# Fitting an antibody to a helical regulator

How can one binder satisfy both greasy side chains and exposed polar backbone? The target, an ArsR/SmtB family metalloregulator from Gammaproteobacteria, presents both: mostly helical surfaces carrying tryptophan, methionine and acidic residues, and a loop where a helix ends. The binder is an antibody Fv, numbered sequentially along each chain.

Target sequence: MASHAVELLKAMANEWRLMILCQLADGEKTVSELQSILGLSQSALSQHLAVLRRERVVSARKHAQSVSYSLAGEAAPKVMHTLHEVFCEAQGGE

Starting design: VH: DVQLVESGGGLVQPGGSRKLSCAASGFTFSDYHMHWVRQAPEMGLEWVAYINDDGNTTYYGDTVKGRFTISRDNPKNTLFLQMTSLRSEDTAMYYCARQKVYDGPKPQWFDYWGQGTSVTVSS VL: NIMLTQSPSSLAVSAGERVTMSCKSTQSHLYGSIFPNLLAWYQQKPGQSPKLLIYWTSNRASGVPDRFTGSGSGTDFTLTINSVQPEDLAVYYCHQNDVPPTFGGGTKLEIK

The two are predicted to dock like this:
């Protein structure tokens, strides 16, 4: 239990991976869309997605010539929601 | 000195085809994702197409999808836009723009643009 | 698609005045307080191609004078020029980098 939670948090604790998760919270995106948005190298994006996929934070869907990613499971969305409320309160509540 | 030089524009009839080129120099071309952005006369900017640094990932704007093809030749430092089935609304100045491949905390966008090449679609 | 609406469409000011222009998007990202929109501002002087001014809402690009500042969050963003100079005569475009990337319609700045 505790080691699984730590691995989830480690997967999310990176500026690029958190940005990927924020983008996917708005809906499924192809790899080419994510790369266009983020401006990462293909190898760097693939490595970040692999980390997220290994921890089951995202899932991949293949369709013909493209691969799309979406958020997976309930844990990462709940963590992101908590982070959003914390930073929204810090900015708005003062 | 960084340069991006577009060429291949000109007058073309509706339904015609045209291939634009963008020659890059003064930087490592393969370190950059590349874009085409267009601007109709007296109008704003419209993003057209994207190709990644390796040339194997592309994405197109809805108004050009299926008609335009972006490509690049990294050994020759050249970006291309193959346009087909041209329409009057494709009349514009076409810019190529670079985007640094960047693994840092804050990506930058189109930090350098070419001077543009004009395409006029008219009978 | 995310649309960007810029206002005003044009304005004229005297050199030395402070100028603020607005860019509003049709959508906020669900978790925008964590990572806000990748919003950029470009300057296009007459007869020239666009030049990057601001990226990621508030960061000045290399070589951009301190008088240019960007700010905003959620759906509302602004570009401010603290003391307008004659060379700032241009059209200013905001740009968001979601899919597809889109530009605002521009704000034309003229110097009286």
């Amino acid at each position: 239990m505790a080691s699984h939670a730590v691995e989830l948090l480690k997967a999310m604790a990176n500026e690029w991976r958190l940005m990927i998760l924020c983008q996917l919270a708005d809906g499924e995106k192809t790899v080419s869309e994510l790369q266009s948005i983020l401006g990462l190298s293909q190898s760097a994006l693939s490595q970040h997605l692999a980390v997220l996929r290994r921890e089951r934070v995202v899932s991949a869907r293949k369709h013909a010539q493209s691969v799309s990613y979406s958020l997976a499971g309930e844990a990462a969305p709940k963590v992101m929601h908590t982070l959003h409320e914390v930073f929204c309160e810090a900015q708005g509540g003062e | 000195d960084v340069q991006l030089v577009e060429s291949g524009g000109g007058l073309v009839q509706p339904g015609g085809s045209r291939k634009l080129s963008c020659a890059a120099s003064g930087f490592t071309f393969s370190d950059y994702h590349m874009h085409w952005v267009r601007q109709a006369p007296e109008m704003g900017l419209e993003w057209v197409a994207y190709i990644n640094d390796d040339g194997n990932t592309t994405y197109y704007g809805d108004t050009v999808k299926g008609r335009f093809t972006i490509s690049r030749d990294n050994p020759k430092n050249t970006l291309f836009l193959q346009m087909t089935s041209l329409r009057s609304e494709d009349t514009a100045m076409y810019y190529c723009a670079r985007q640094k491949v960047y693994d840092g905390p804050k990506p930058q966008w189109f930090d350098y643009w070419g001077q543009g090449t004009s395409v006029t679609v008219s009978s | 698609n995310i649309m960007l609406t810029q206002s005003p469409s044009s304005l004229a000011v005297s050199a030395g005045e402070r100028v603020t222009m607005s860019c509003k998007s049709t959508q906020s990202h669900l978790y925008g307080s964590i990572f806000p929109n990748l919003l950029a501002w470009y300057q296009q002087k007459p007869g020239q191609s666009p030049k990057l001014l601001i990226y990621w809402t508030s960061n000045r690009a290399s070589g951009v004078p301190d008088r240019f500042t960007g700010s905003g969050s959620g759906t509302d963003f602004t570009l401010t020029i603290n003391s307008v100079q004659p060379e700032d005569l241009a059209v200013y475009y905001c740009h968001q980098n979601d899919v597809p990337p889109t530009f605002g319609g521009g704000t034309k700045l003229e110097i009286k």

Each trial modifies the parent, the best design so far. All structures and binding effects here are computed, not measured, and would need checking by experiment.

## The binding loops along the target's helices

What happens when heavy-chain N52H, in CDR-H2, joins light-chain D98I, in CDR-L3? The pair comes out behind in the prediction. In the parent, heavy-chain Asn52 hydrogen-bonds to target Gln35, while light-chain Asp98 pairs with target Lys29 but lies near the like-charged Asp26. Isoleucine would remove attraction and repulsion together. The variant has no reliable pose, so the cause stays open.

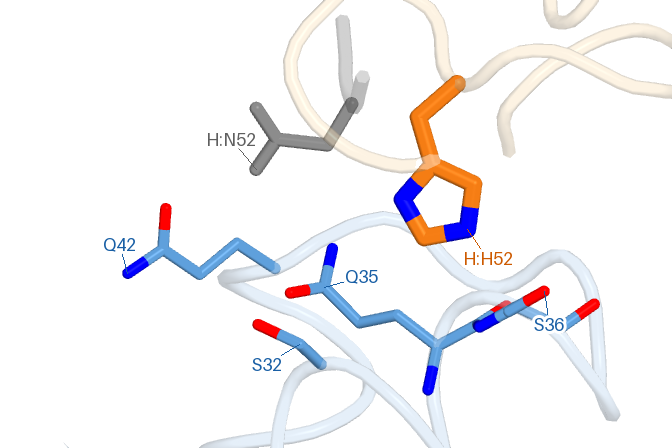
Heavy-chain N52H near target Gln35 and Ser36, with the old side chain gray, the new one orange and the target blue. Throughout, dashed lines are the polar contacts of just the one model drawn; some don't hold up in repeat predictions, and the text doesn't count them.

And heavy-chain N52G with light-chain Y31H, in CDR-L1? Computed binding goes down. Light-chain Tyr31 lies against target Cys22, Ala25, Met80, His81 and His84. Histidine offers that patch a smaller, more polar ring, and glycine has no side chain for Gln35. Either could matter, but the new placement is uncertain.

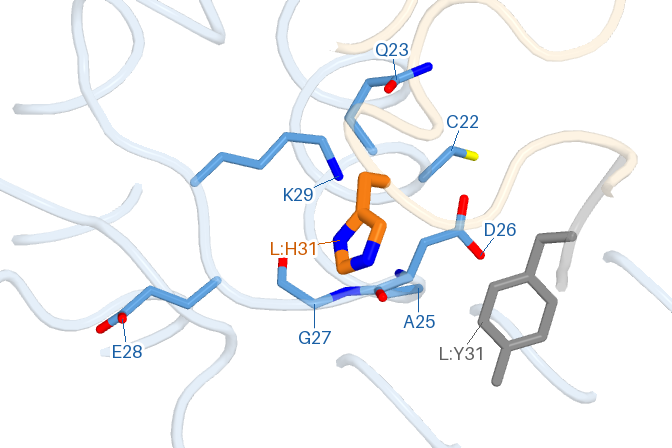
Light-chain Y31H, laid onto the parent's pose, near target Cys22, Ala25 and Asp26.

How does heavy-chain N52H fare with heavy-chain P105K, in CDR-H3? It ranks worse. Pro105 only grazes target Glu15. Lysine could complement that acid, but it also removes proline's restraint on the loop, and no dependable pose shows which effect prevails.

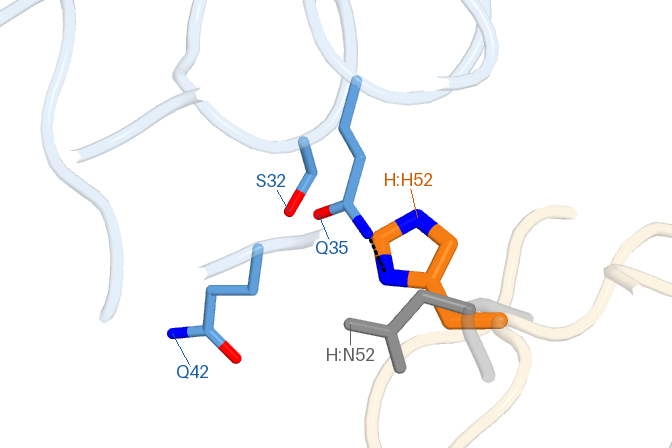
Heavy-chain N52H beside target Ser32, Gln35 and Gln42.

What about heavy-chain G104R, in CDR-H3, with light-chain Y31N? The predicted effect is negative. Gly104 hydrogen-bonds through its backbone to target Trp16, an approach that arginine might crowd, while asparagine gives up Tyr31's broad ring. With the pose unresolved, both explanations are inferences.

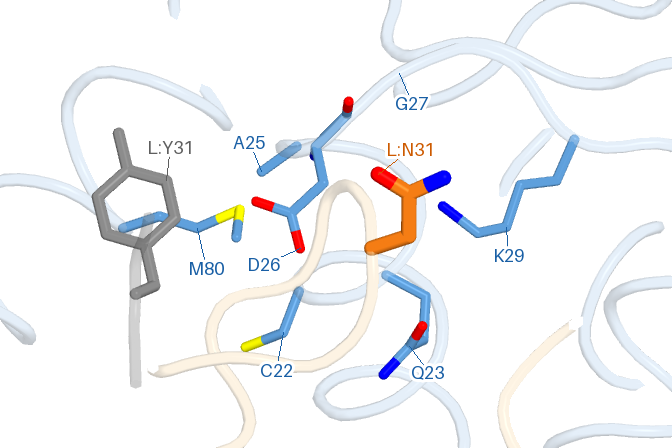
Light-chain Y31N, superimposed on the parent's pose, near target Cys22, Ala25 and Met80.

## CDR-H3, the helix end and Trp16

What does heavy-chain Q99R, at the base of CDR-H3, do alone? It comes out ahead in the prediction and becomes the parent. Glutamine scarcely reaches target Ser36 and Gly39, whereas arginine hydrogen-bonds to the backbone of Ser36, Ile37 and Leu38. A helix's last turn exposes carbonyl oxygens, which probably suit a long, positively charged donor. Heavy-chain Asp103 also gains contacts with target Leu40, Ser41 and Ala44.

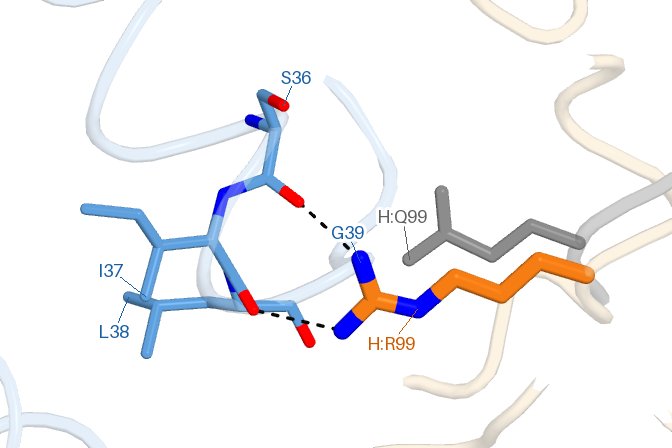
Heavy-chain Q99R beside target Ser36, Ile37, Leu38 and Gly39.

Further along that loop, what follows from heavy-chain G104L and P107V? This is a far poorer predicted binder. Gly104 bonds to target Trp16, and Pro107 rests on Trp16 and Met19. Greasier side chains might seem suitable, but glycine and proline also shape the backbone. The loop may lose its fit, though the model settles on no trustworthy arrangement.

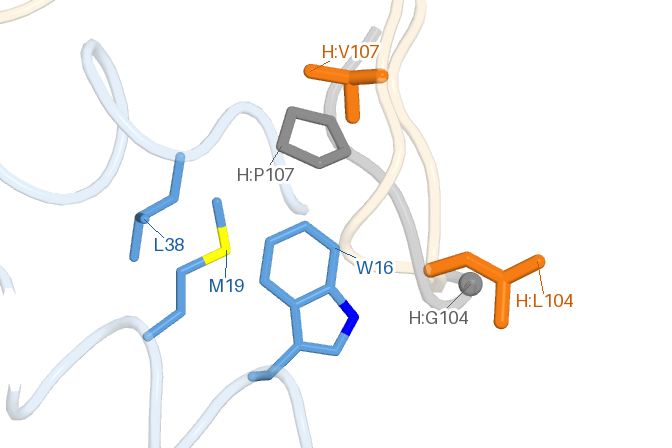
Heavy-chain G104L and P107V near target Trp16, Met19 and Leu38.

Suppose heavy-chain P107W accompanies light-chain Y31F: what then? Computed binding drops sharply. Tryptophan is much bulkier than the proline against target Trp16 and Met19, while phenylalanine removes only Tyr31's hydroxyl. Crowding is plausible, but without a credible pose neither substitution can be cleared.

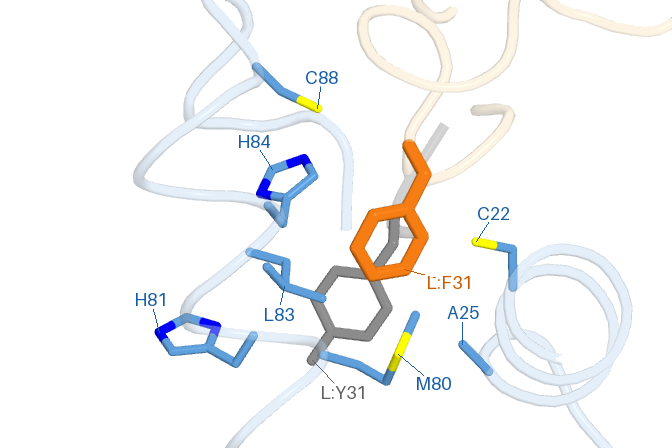
Light-chain Y31F among target Ala25, Met80, His81 and His84.

Where do heavy-chain G104P and light-chain L38I, in CDR-L1, leave the design? It ranks worse. Proline has no backbone NH to donate, and the hydrogen bond from position 104 to target Trp16 fades to a marginal touch. Heavy-chain Asp103 loses its bond to Trp16 too, as does Arg99 to target Leu38. Light-chain isoleucine brushes target Ile37 just as leucine does, so the proline is the likelier cause.

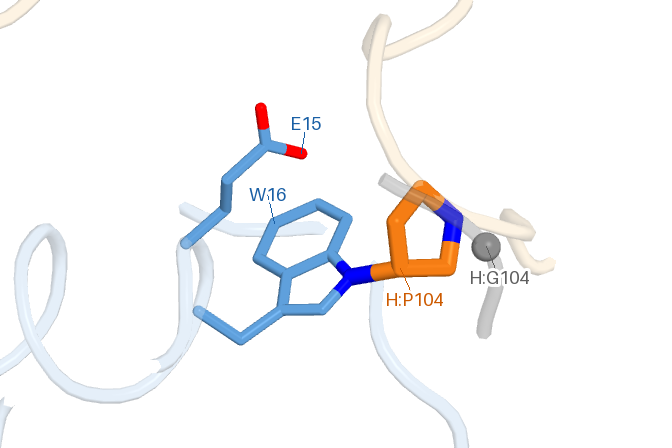
Heavy-chain G104P beside target Glu15 and Trp16.

## Both chains around target Ser32 to Ser41

What comes of light-chain L38A and P101R, the latter in CDR-L3? The predicted effect is positive, and both substitutions carry forward. Alanine gives up a faint contact with target Ile37. Proline has no lasting contact, but arginine hydrogen-bonds to the backbone and side chain of target Ser36 and lies against Ile37. Another donor at the helix end probably explains the gain, although it is not tested alone. Heavy-chain Tyr59 also gains a bond to target Glu33, while Asn52 loses its bond to Gln35.

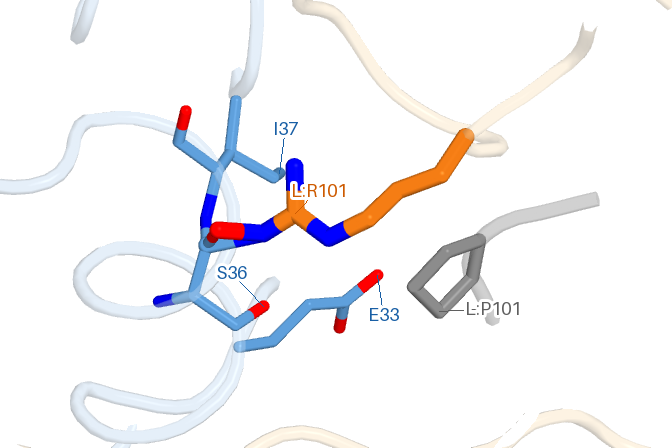
Light-chain P101R near target Glu33, Ser36 and Ile37.

How about heavy-chain H33N, in CDR-H1, with T57V, in CDR-H2? They come out far behind in the prediction. His33 bonds to the backbone of target Gly39 and Leu40 and presses on Gly39; the smaller asparagine keeps only the Gly39 bond. Valine retains threonine's contact with target Ser32 and adds Gln35, but offers these polar neighbours no hydroxyl. Either loss of polar fit may contribute.

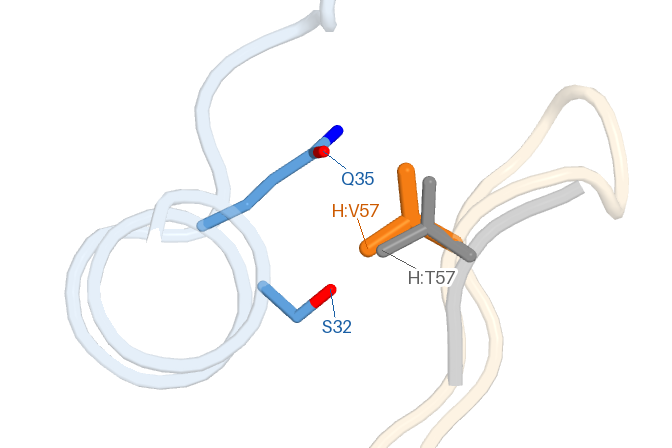
Heavy-chain T57V beside target Ser32 and Gln35.

What do heavy-chain V101S and Y102E do in CDR-H3? The design ranks much worse. Val101 sits against target Ser41, and Tyr102 bonds backbone to backbone with Gly39. Glutamate could keep that bond in principle, but may bring negative charge too near the helix-end carbonyls. No well-defined pose emerges to test the idea.

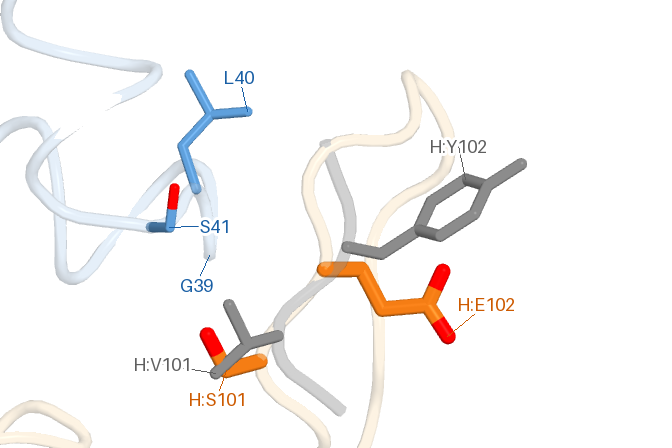
Heavy-chain V101S and Y102E near target Gly39, Leu40 and Ser41.

What if heavy-chain W109A, in CDR-H3, comes with the light-chain reversal A38L? This is a better predicted binder and the new parent. Trp109 touches target Ile37 in the starting design but has no persistent contact by now, nor does its replacement. The restored leucine packs against Ile37, a natural hydrophobic pairing. Heavy-chain Asn52 and Thr57 gain bonds to target Gln35 and Ser32, while His33 loses its bond to Leu40. Removing the bulky ring may let the loops resettle, but the credit cannot be divided.

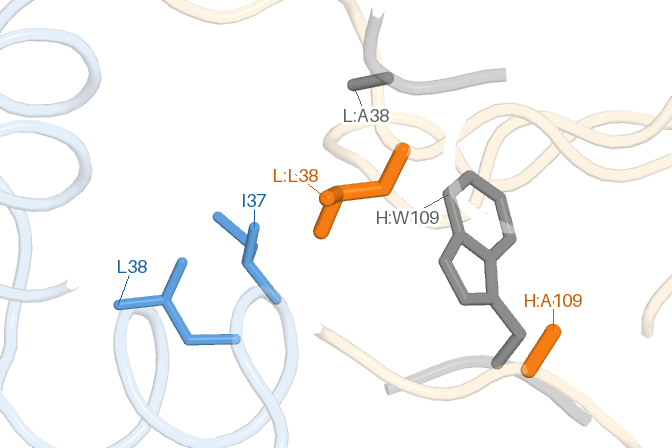
Heavy-chain W109A and light-chain A38L near target Ile37 and Leu38, with the old binder laid onto the new pose.

## CDR-H3 and CDR-L1 at their polar contacts

How do heavy-chain G104Y and light-chain S33N, in CDR-L1, compare with this parent? Computed binding falls steeply. Tyrosine loses glycine's backbone bond to target Trp16 and finds no stable contact instead. Asparagine stays against target Cys88 but loses serine's bond to His84. Each forfeits a hydrogen bond, perhaps because a larger residue cannot keep the same geometry.

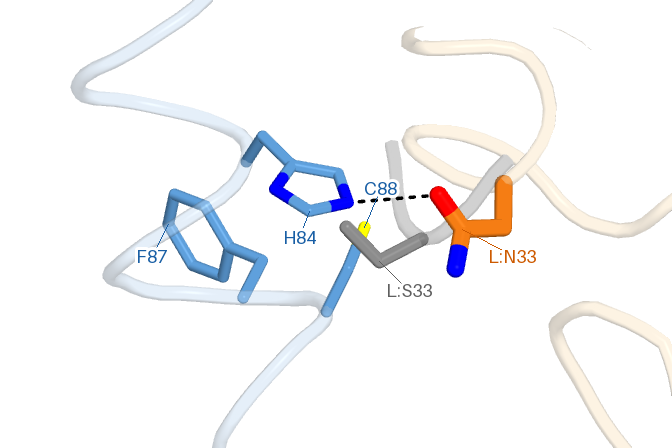
Light-chain S33N near target His84, Phe87 and Cys88.

What is the effect of heavy-chain D103I alone, in CDR-H3? The prediction is strongly negative. Asp103 bonds through its backbone to target Trp16, bonds to both backbone and side chain of Ser41, and touches Leu40 and Ala44. Isoleucine holds none of these. Despite the hydrophobic neighbours, this spot appears to need a hydrogen-bond acceptor that fixes the loop in place.

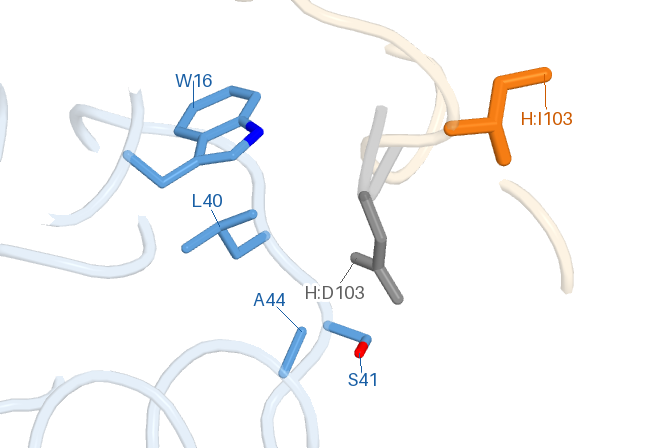
Heavy-chain D103I near target Trp16, Leu40, Ser41 and Ala44.

And heavy-chain K100S, in CDR-H3, with light-chain H29Y, in CDR-L1? The pair ranks far worse. Lysine and serine both merely skim target Gly39. His29, however, hydrogen-bonds to target Asp26 and packs against it, while tyrosine keeps no regular contact, perhaps being too long. Heavy-chain Arg99 also loses its bond to target Ser36, so the disturbance extends beyond CDR-L1.

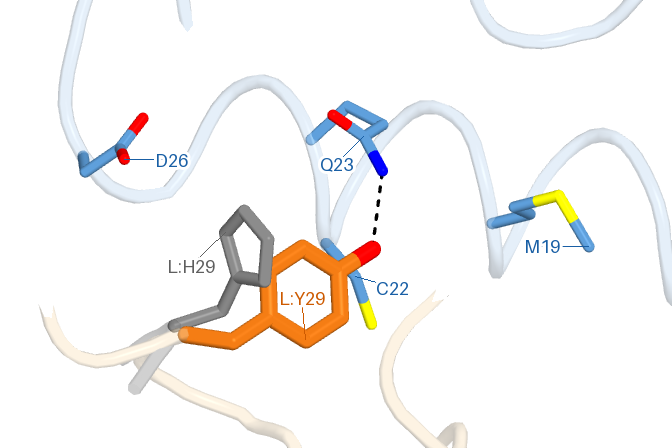
Light-chain H29Y near target Cys22, Gln23 and Asp26.

What happens when light-chain H29Y is paired with light-chain L38Y? Again, the result is a much poorer predicted binder. Tyr38 meets target Ile37 as leucine does, but Tyr29 only grazes Asp26, and light-chain Ile34 loses target Leu18. Both H29Y variants lack the Asp26 bond, which points to the histidine without isolating it.

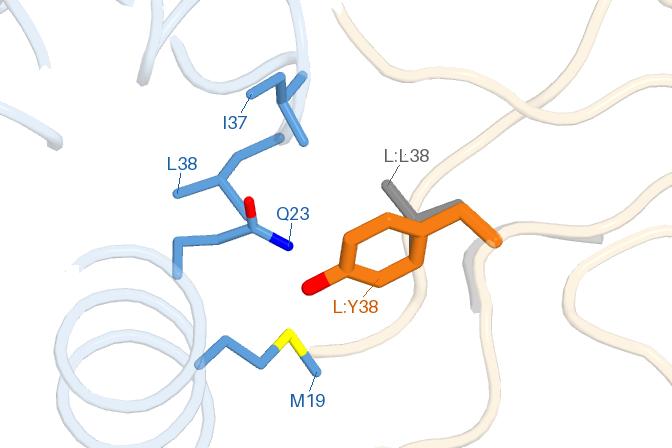
Light-chain L38Y near target Met19, Gln23 and Ile37.

## What the site asks for

The best design carries heavy-chain Q99R and W109A and light-chain P101R, with light-chain Leu38 restored. It ranks far better than the start in predicted binding, with a confidently modelled interface.

Final design: VH: DVQLVESGGGLVQPGGSRKLSCAASGFTFSDYHMHWVRQAPEMGLEWVAYINDDGNTTYYGDTVKGRFTISRDNPKNTLFLQMTSLRSEDTAMYYCARRKVYDGPKPQAFDYWGQGTSVTVSS VL: NIMLTQSPSSLAVSAGERVTMSCKSTQSHLYGSIFPNLLAWYQQKPGQSPKLLIYWTSNRASGVPDRFTGSGSGTDFTLTINSVQPEDLAVYYCHQNDVPRTFGGGTKLEIK

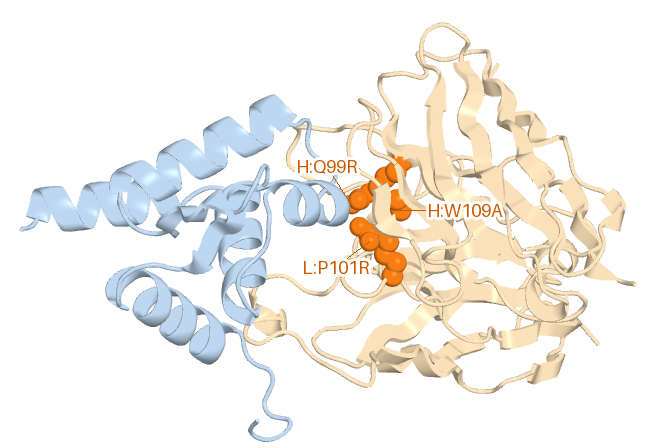
The final complex, with the target pale blue, the binder pale orange and side chains that differ from the start as orange spheres.

The predictions favor long, positive donors at the helix end formed by target Ser36 to Leu38: arginine at heavy-chain 99 and, less directly supported, light-chain 101. Beside it, they favor an acceptor for target Ser41, supplied by heavy-chain Asp103, and backbone bonds to Gly39 from heavy-chain His33 and Tyr102.

Paired substitutions give more tentative support to heavy-chain Gly104 and Pro107 at target Trp16, and to compact polar partners for target Asp26 and His84, namely light-chain His29 and Ser33. Light-chain Tyr31, Ile34 and Phe35 cover the surface around target Met19, Cys22 and Met80, while light-chain Leu38 meets Ile37.

The predictions discourage adding bulk beside Trp16, trading heavy-chain Asp103 for a greasy residue, and enlarging side chains that already make a hydrogen bond.